Researcher: The target is a thioredoxin-like fold domain-containing protein from Polarella glacialis, possibly just one domain of it.

Its sequence: MAHWAVEIFGAELKTPAGLQPTHEVLAAKRAVLVYFCDRWCPPLSGLMESYEGHEEADVEIVFVSSDEYQSAADYDEQCSSMPWAALLGDGAAAAGLMSRFACTGVPFLAVLDGSDGRLVCRNGRKNVERRERDLRSCLIAWGL

The starting minibinder, 67 residues long: MSEEELREIFRKLGPKIKDTDENFADFKEGFRQIALEVIRNPEAEPDILEEYGEDFADYVAYVRENL

The predicted pose of the binder on its target:
């Protein structure tokens, strides 16, 4: 089954449960958050806590490493510290996404409409960093 | 706005994004969509003028004239 996300993220995503089809991981989501970071960027405050409500809010996160020289072992280790999905390690795909979102630096959180992949907000970081980080409140702010 | 001018804006994304035709094409598509969103809703993307300054403002004017 073709899904808009396959063109953006490829056929499979890395997840805590192993490699999974992109269309299954991102099926029926209200929002897909694309999280760009490298090993050296400051922690994105509150993202882990916000993610605790992701199932109820129908939100998923896809991590994209901006570290083009990261070894496969270092990438796997970084992904293992995250509860969400991640792009399969290929720097070319990451650069394309950063270009598509006009990303000037990391950490960067792009908000996509889960139904069609439309970029809704390039500044999801500010919504997530608020002290009372409720994904449902974030969805309202994003118009989703 | 010429493709050369737009590519110079693209190059400002820094050394982590290699200047290739493929990456530039993605940037052109994305930057145009962002401009269209700002034309529809001026409050969309409140930080983009701080990020891109006159480059984005000039680009929006160009897009607006070619709608």
């Amino acid at each position: 089954m073709a899904h808009w996300a396959v063109e953006i993220f490829g056929a499979e995503l890395k997840t805590p449960a192993g490699l999974q089809p992109t269309h299954e991981v991102l099926a029926a989501k209200r929002a897909v958050l694309v999280y760009f970071c490298d090993r050296w960027c400051p922690p994105l405050s509150g993202l882990m806590e916000s993610y605790e409500g992701h199932e109820e809010a129908d939100v998923e996160i896809v991590f994209v490493s901006s570290d083009e020289y990261q070894s496969a072992a270092d990438y796997d280790e970084q992904c293992s510290s995250m509860p969400w999905a991640a792009l399969l390690g290929d720097g070319a795909a990451a650069a394309g996404l950063m270009s598509r979102f006009a990303c000037t630096g990391v950490p960067f959180l792009a908000v996509l409409d889960g139904s069609d992949g439309r970029l809704v907000c390039r500044n999801g970081r500010k919504n997530v960093e608020r002290r009372e980080r409720d994904l449902r409140s974030c969805l309202i702010a994003w118009g989703l | 706005m010429s493709e050369e001018e737009l590519r110079e804006i693209f190059r400002k994304l820094g050394p982590k994004i290699k200047d290739t035709d493929e990456n530039f094409a993605d940037f052109k598509e994305g930057f145009r969509q962002i401009a269209l969103e700002v034309i529809r809703n001026p409050e969309a993307e409140p930080d983009i003028l701080e990020e891109y300054g006159e480059d984005f403002a000039d680009y929006v004017a160009y897009v607006r004239e070619n709608l």

Where is the site?

Modeller: The starting binder lies against the target helix spanning Ala95 to Arg100, and against loops bearing Ala102, Thr104, Leu119 and Arg122. Residues numbered above 67 are always the target's; the rest are the binder's unless stated. Every structure and binding effect here is computed, not measured. Each trial mutates the parent sequence, meaning the best design so far.

Researcher: What does Phe10→Tyr + Asn23→Lys + Tyr52→Glu do to binding?

Modeller: Predicted binding becomes much weaker, with no reliable placement. In the parent, Asn23 in helix 2 touches Ala95, while Tyr52 in helix 3 rests on Ala102 and Thr104 and hydrogen-bonds to Ala102's backbone. Glutamate probably cannot replace that ring.

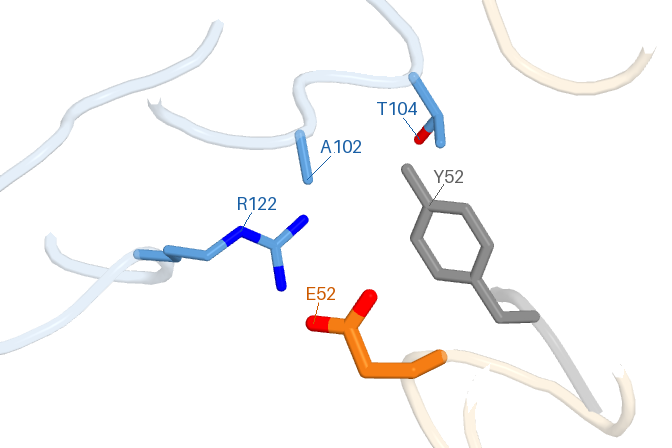
Tyr52→Glu overlaid on the parent pose near Ala102 and Thr104, with the old side chain gray, the new orange and target residues blue. Only one of the repeated predictions is pictured each time, with dashes for its possible hydrogen bonds; the text counts only contacts that most of the models share.

Researcher: Say we introduce Asp26→Ala + Ile34→Leu + Glu37→Leu. Gain, loss, or no real change?

Modeller: A predicted gain, so these helix 2 mutations enter the parent sequence. The binder shifts. Ala26 gives up a salt bridge to Arg100, Leu34 keeps contact with Leu119 and Arg122, and Leu37 newly meets Leu119 and Val120. Added hydrophobic contact may outweigh the lost charge pair.

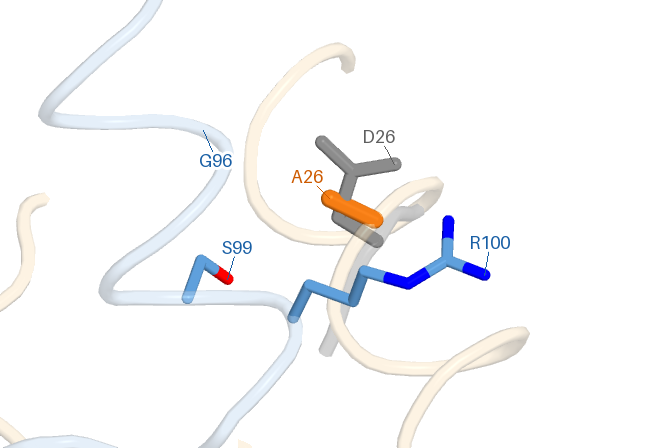
Asp26→Ala beside target Gly96, Ser99 and Arg100.

Researcher: Is Ile17→Val + Leu34→Ala + Arg40→Glu a gain-of-affinity change?

Modeller: No, predicted affinity falls sharply, and docking becomes uncertain. Shorter side chains could thin the packing of loop residue Ile17 against Ser99 and Ala102, and of Leu34 against Leu119 and Arg122.

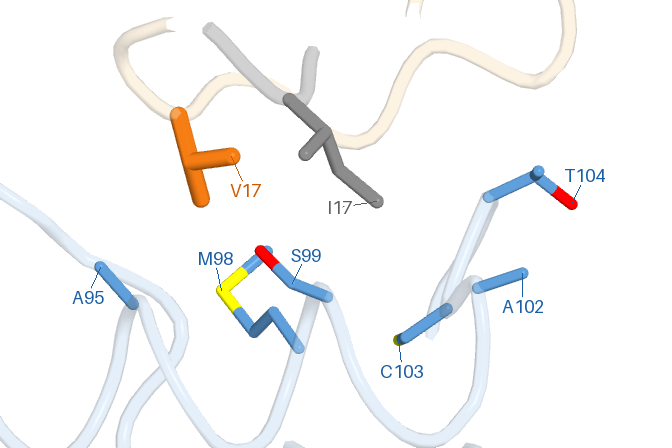
Ile17→Val near target Ser99 and Ala102.

Researcher: Does Leu34→Ala + Glu45→Tyr + Leu49→Arg weaken the interaction?

Modeller: Yes, greatly, in a prediction that finds no convincing complex. Leu34 is again shortened, and loop residue Glu45, which hydrogen-bonds to Arg122's backbone, is replaced. Either could contribute.

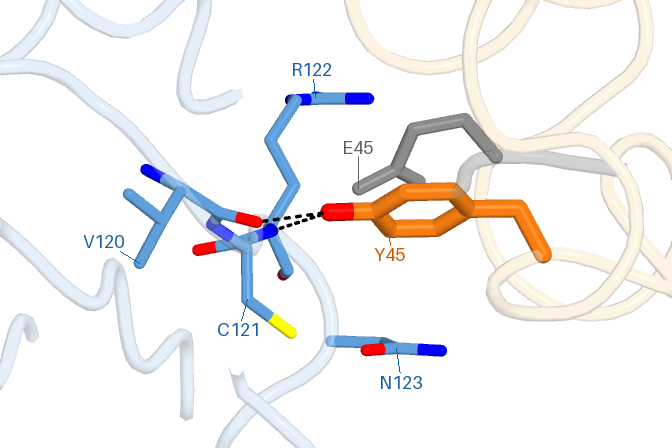
Glu45→Tyr near target Cys121 and Arg122.

Researcher: Would you expect Lys16→Gly + Ile17→Val + Tyr52→Phe to help engagement?

Modeller: No, it is expected to hinder it. In the binder's loop, Gly16 loses lysine's contacts with Met98 and Thr104, and Val17 touches Ala95 instead of Ser99 and Ala102. Phe52 sits more closely against Ala102 and Arg122, apparently without compensating.

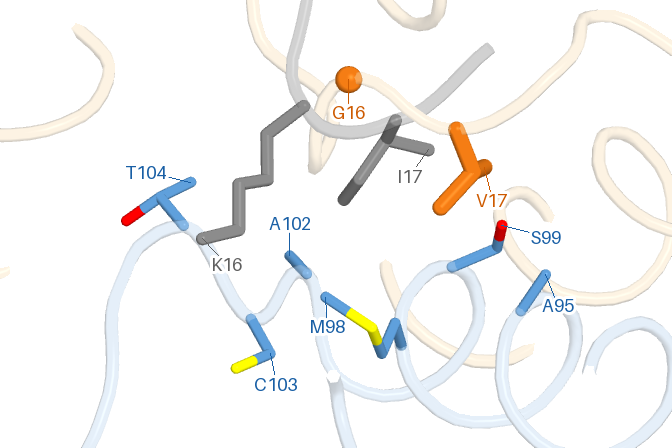
Ile17→Val + Lys16→Gly near target Ala95, Met98 and Thr104.

Researcher: Would Ala26→Phe + Arg40→Glu + Tyr52→Gln hurt how the binder sticks?

Modeller: Yes, it's predicted to hurt badly, leaving no dependable pose. Arg40 in helix 2 lies against Arg118 despite their like charges, and hydrogen-bonds to Leu119's backbone. Glutamate looks complementary but may sacrifice those contacts.

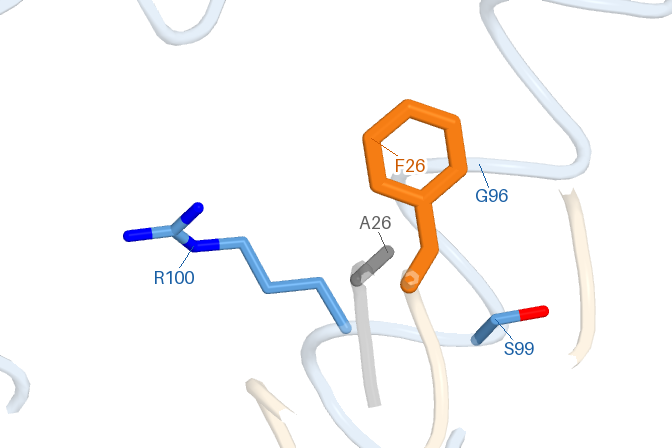
Ala26→Phe beside target Gly96 and Arg100.

Researcher: What follows from Ala26→Trp + Leu37→Lys + Glu51→Leu?

Modeller: Much weaker predicted binding, without a settled arrangement. Lysine brings charge to the hydrophobic Leu119 and Val120 patch, Leu51 in helix 3 cannot keep glutamate's salt bridge to Arg122, and tryptophan may crowd Gly96.

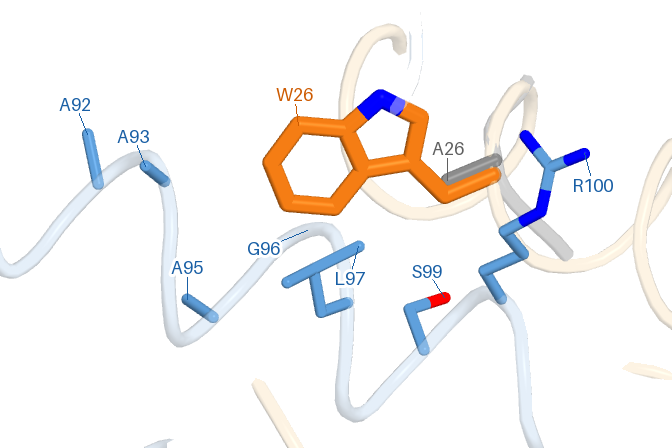
Ala26→Trp overlaid on the parent pose near target Gly96 and Arg100.

Researcher: Suppose we make Ala26→Gln + Leu34→Pro + Arg40→Met. Gain, loss, or neither?

Modeller: A large computed loss, with the binder's position unresolved. Proline lacks a backbone amide hydrogen and probably distorts helix 2 where Leu34 meets Leu119 and Arg122.

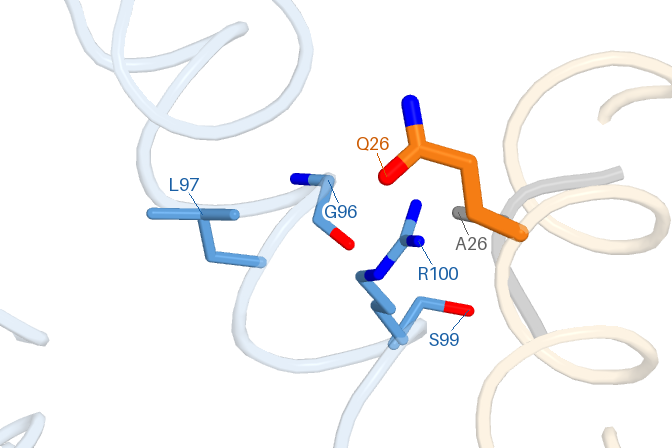
Ala26→Gln beside target Gly96 and Arg100.

Researcher: Does Lys18→Arg + Arg40→Gln + Glu45→Arg raise affinity?

Modeller: No, modelled affinity drops steeply, and no clear pose emerges. Loop residue Lys18 only grazes Glu68, but Glu45 bonds to Arg122's backbone, where another arginine could be repelled.

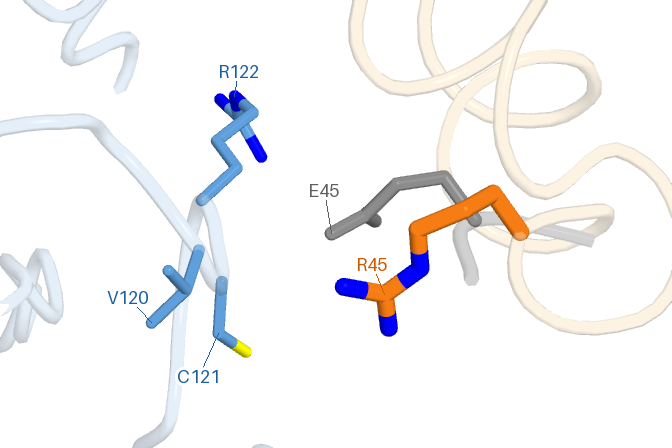
Glu45→Arg near target Val120, Cys121 and Arg122.

Researcher: Does Asn23→Phe + Gly30→Asp + Gln33→Met loosen the interaction?

Modeller: Yes, the predicted interaction is far weaker, with no trustworthy placement. All sit in helix 2. Asn23 lies against Ser99, sharing a backbone hydrogen bond, and phenylalanine may fit poorly there. Gly30 and Gln33 hardly reach the target.

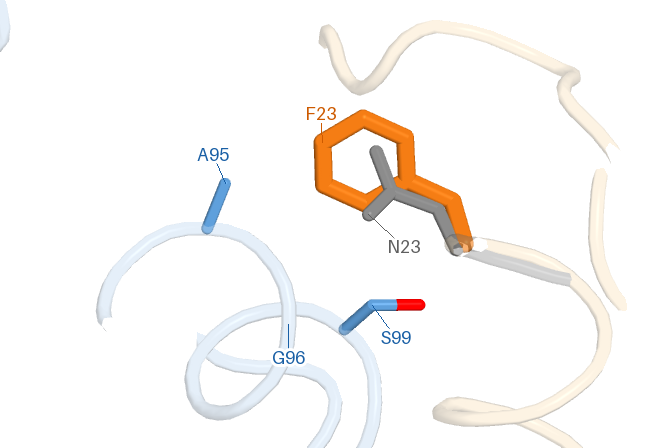
Asn23→Phe overlaid on the parent pose near target Ala95 and Ser99.

Researcher: Should Ala26→Leu + Glu29→Trp + Ile48→Trp help engagement?

Modeller: No, it is expected to hinder it severely, and the geometry becomes uncertain. Ala26 and Glu29 in helix 2 face Arg100, while Ile48 in helix 3 skims Arg122. The added bulk may obstruct close approach.

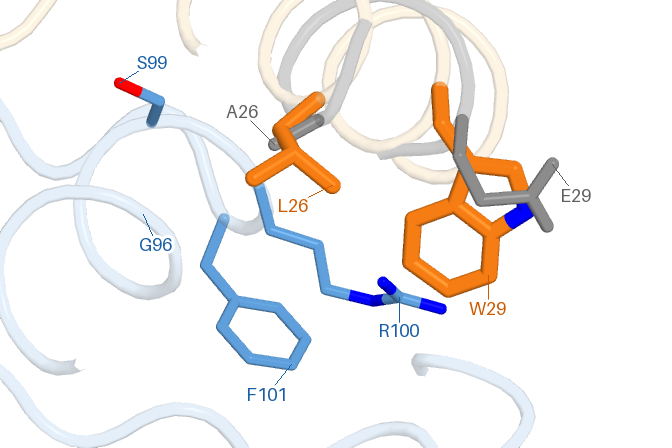
Ala26→Leu + Glu29→Trp near target Gly96 and Arg100.

Researcher: Would Gly14→Leu + Gln33→Glu + Ile48→Ala hurt binding?

Modeller: No, it's predicted to help greatly, and this becomes the parent sequence. Where glycine has no steady contact, loop residue Leu14 nestles against Ser99, Ala102 and Thr104. Glu33 turns a marginal contact into a salt bridge with Arg100, plus packing against Leu119 and a hydrogen bond to its backbone. Ala48 still only skims Arg122. Leu14 and Glu33 both look useful, but neither is tested alone.

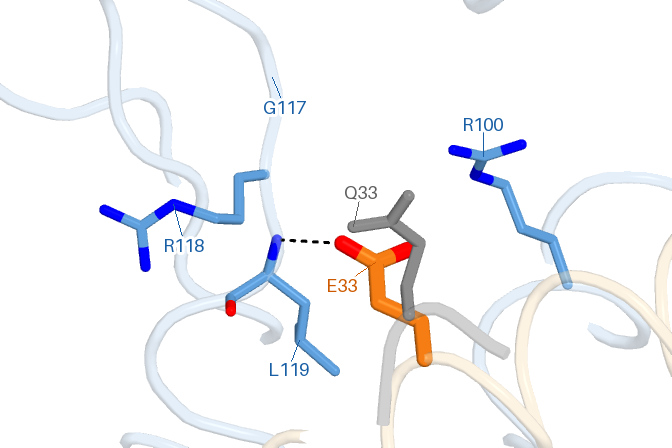
Gln33→Glu beside target Arg100, Arg118 and Leu119.

Researcher: What consequence does Leu13→Ala + Glu33→Leu + Glu51→Phe have?

Modeller: Predicted binding becomes much weaker. Leu33 touches Arg100 but cannot make glutamate's polar bonds, Phe51 swaps a hydrogen bond to Thr104 for packing, and Ala13 in helix 1 loses a faint contact. The binder shifts, taking Leu14 off Ala102 and Thr104.

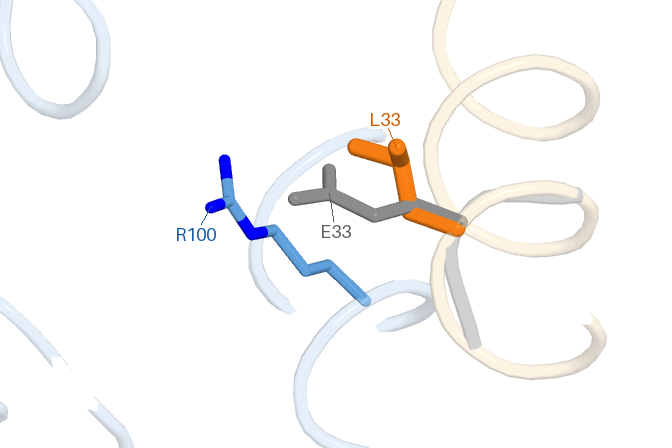
Glu33→Leu near target Arg100, with the parent overlaid on the new pose.

Researcher: Say we introduce Ala26→Tyr + Glu29→Asn + Phe31→Ile. Gain, loss, or no change?

Modeller: A large predicted loss. Tyr26 adds contact with Gly96 and Ser99, but Asn29 loses the parent's salt bridge to Arg100, and Ile31, also in helix 2, scarcely reaches Ala102, where phenylalanine rests. Those losses may dominate.

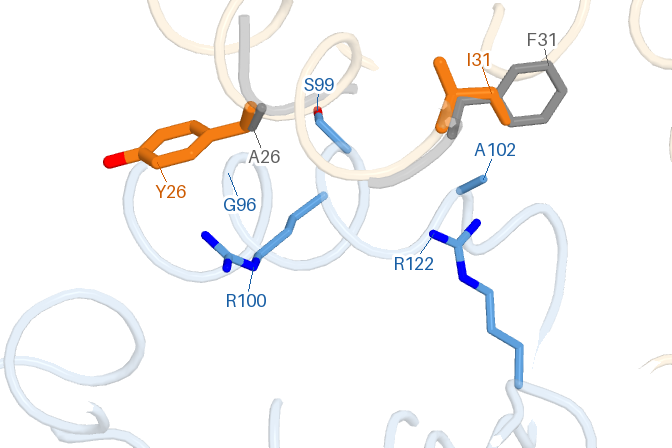
Ala26→Tyr + Phe31→Ile near target Arg100 and Ala102.

Researcher: Is Leu13→His + Leu34→Asn + Glu51→Tyr an affinity gain?

Modeller: No, computed affinity is far lower, with no credible docking. Polar asparagine probably suits Leu119 less well than leucine does, and tyrosine may disrupt Glu51's hydrogen bond to Thr104.

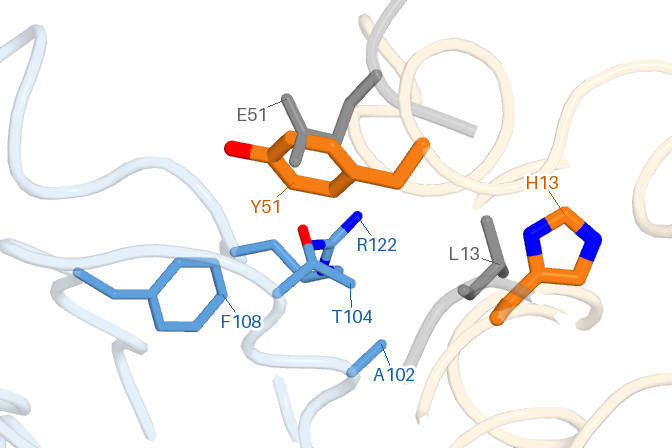
Glu51→Tyr + Leu13→His near target Thr104 and Arg122.

Researcher: Does Phe27→Lys + Glu51→Arg + Tyr52→Asp weaken the interaction?

Modeller: Yes, drastically in the prediction, which cannot place the binder reliably. Phe27 in helix 2 leans on Ser99, and Tyr52 fits among Ala102, Thr104 and Arg122. Replacing these rings with charges likely costs packing.

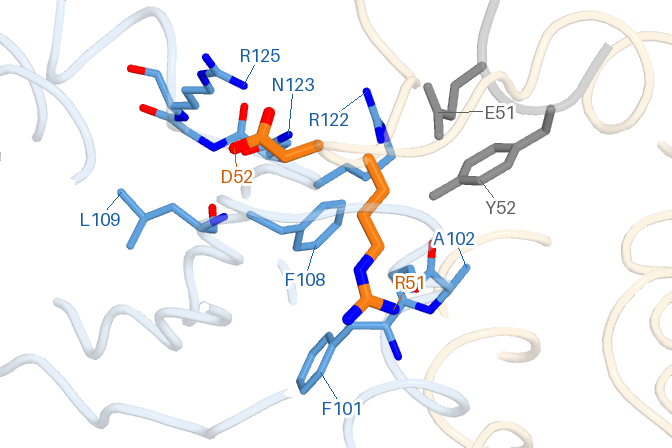
Tyr52→Asp + Glu51→Arg overlaid on the parent pose near target Ala102 and Arg122.

Researcher: Would you expect Leu13→Glu + Ala26→Leu + Ala48→Leu to help?

Modeller: No, predicted engagement is far poorer. Leu26 adds contact with Gly96 and Leu48 with Arg122, while Asn23 leaves Ala95 and Glu45 loses packing against Cys121 and Arg122. These exchanges don't readily explain so large a drop.

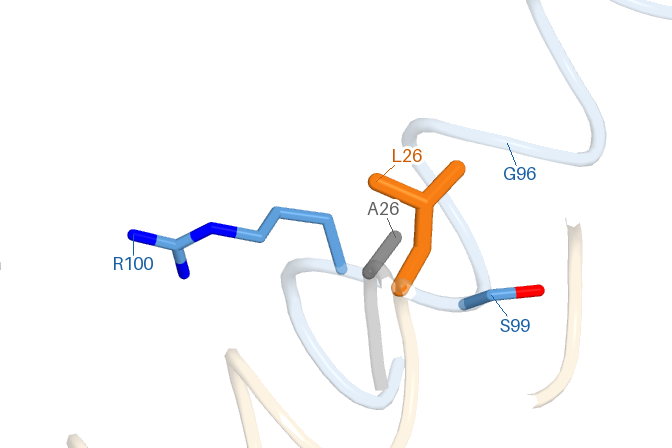
Ala26→Leu beside target Gly96, Ser99 and Arg100.

Researcher: Would Glu33→Asp + Glu45→Asp + Ala48→Gln hurt how it sticks?

Modeller: Yes, it's predicted to hurt a great deal. Asp33 hardly reaches Arg100 or Leu119, and Asp45 and Gln48 make no lasting contact. Aspartate keeps the charge but is one carbon shorter, suggesting that reach matters.

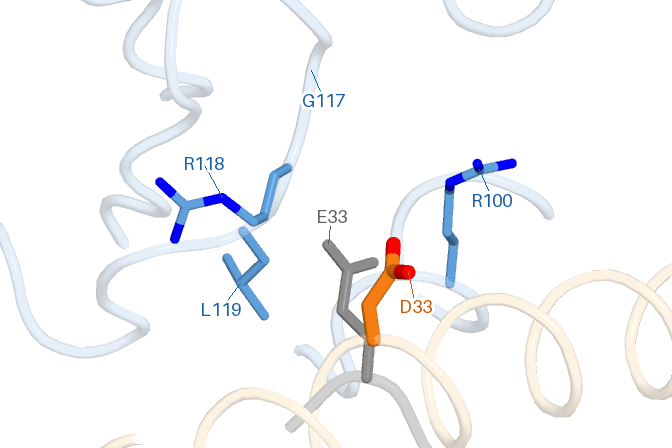
Glu33→Asp beside target Arg100 and Leu119.

Researcher: What does Leu13→Ile + Glu45→Ala + Glu51→Ala do to binding?

Modeller: Predicted binding is essentially unchanged, and the parent sequence stays. Ala45 loses the contacts with Cys121 and Arg122, and Ala51 the hydrogen bond to Thr104. Asp47 in helix 3 switches its salt bridge from Lys126 to Arg122 and bonds to Asn123, perhaps compensating.

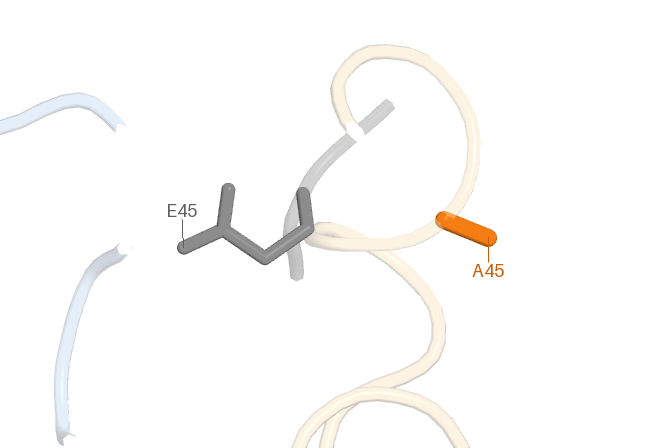
Glu45→Ala, with the parent overlaid on the new pose and no target residue near enough to draw.

Researcher: Which design is best overall?

Modeller: The one carrying Gly14→Leu + Asp26→Ala + Gln33→Glu + Ile34→Leu + Glu37→Leu + Ile48→Ala. It is predicted to bind far better than the start, with a confidently modelled interface.

Its sequence: MSEEELREIFRKLLPKIKDTDENFAAFKEGFRELALLVIRNPEAEPDALEEYGEDFADYVAYVRENL

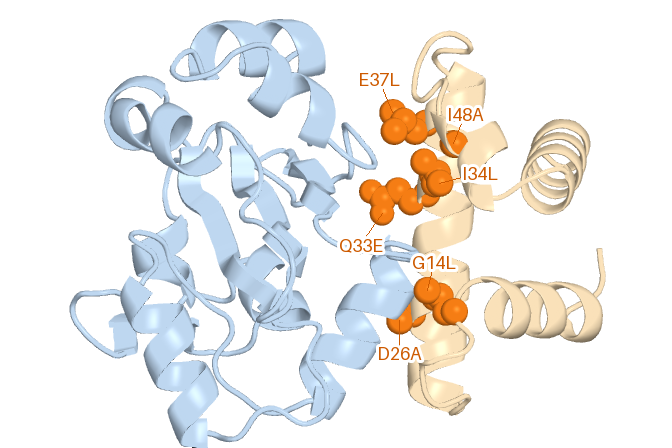
The final complex, with the target pale blue, the binder pale orange and side chains that differ from the start as orange spheres.

Researcher: What does this target want from a binder?

Modeller: The predictions favor hydrophobic side chains on two patches: Leu14, Phe27, Phe31 and Tyr52 around target Ser99, Ala102 and Thr104, and Leu34 and Leu37 around target Leu119. They also favor glutamates at 29 and 33, long enough to pair with target Arg100, and small residues at 26 and 48. Glu45 and Glu51 appear dispensable despite their polar bonds, since a variant with alanine at both holds level.

They disfavor charges replacing Phe27, Leu37 or Tyr52, a short, polar or helix-breaking residue at 34, and shortening or neutralizing Glu33. Every variant replacing Arg40 also fares poorly. Because the mutations always come in groups, each single-position preference remains an inference.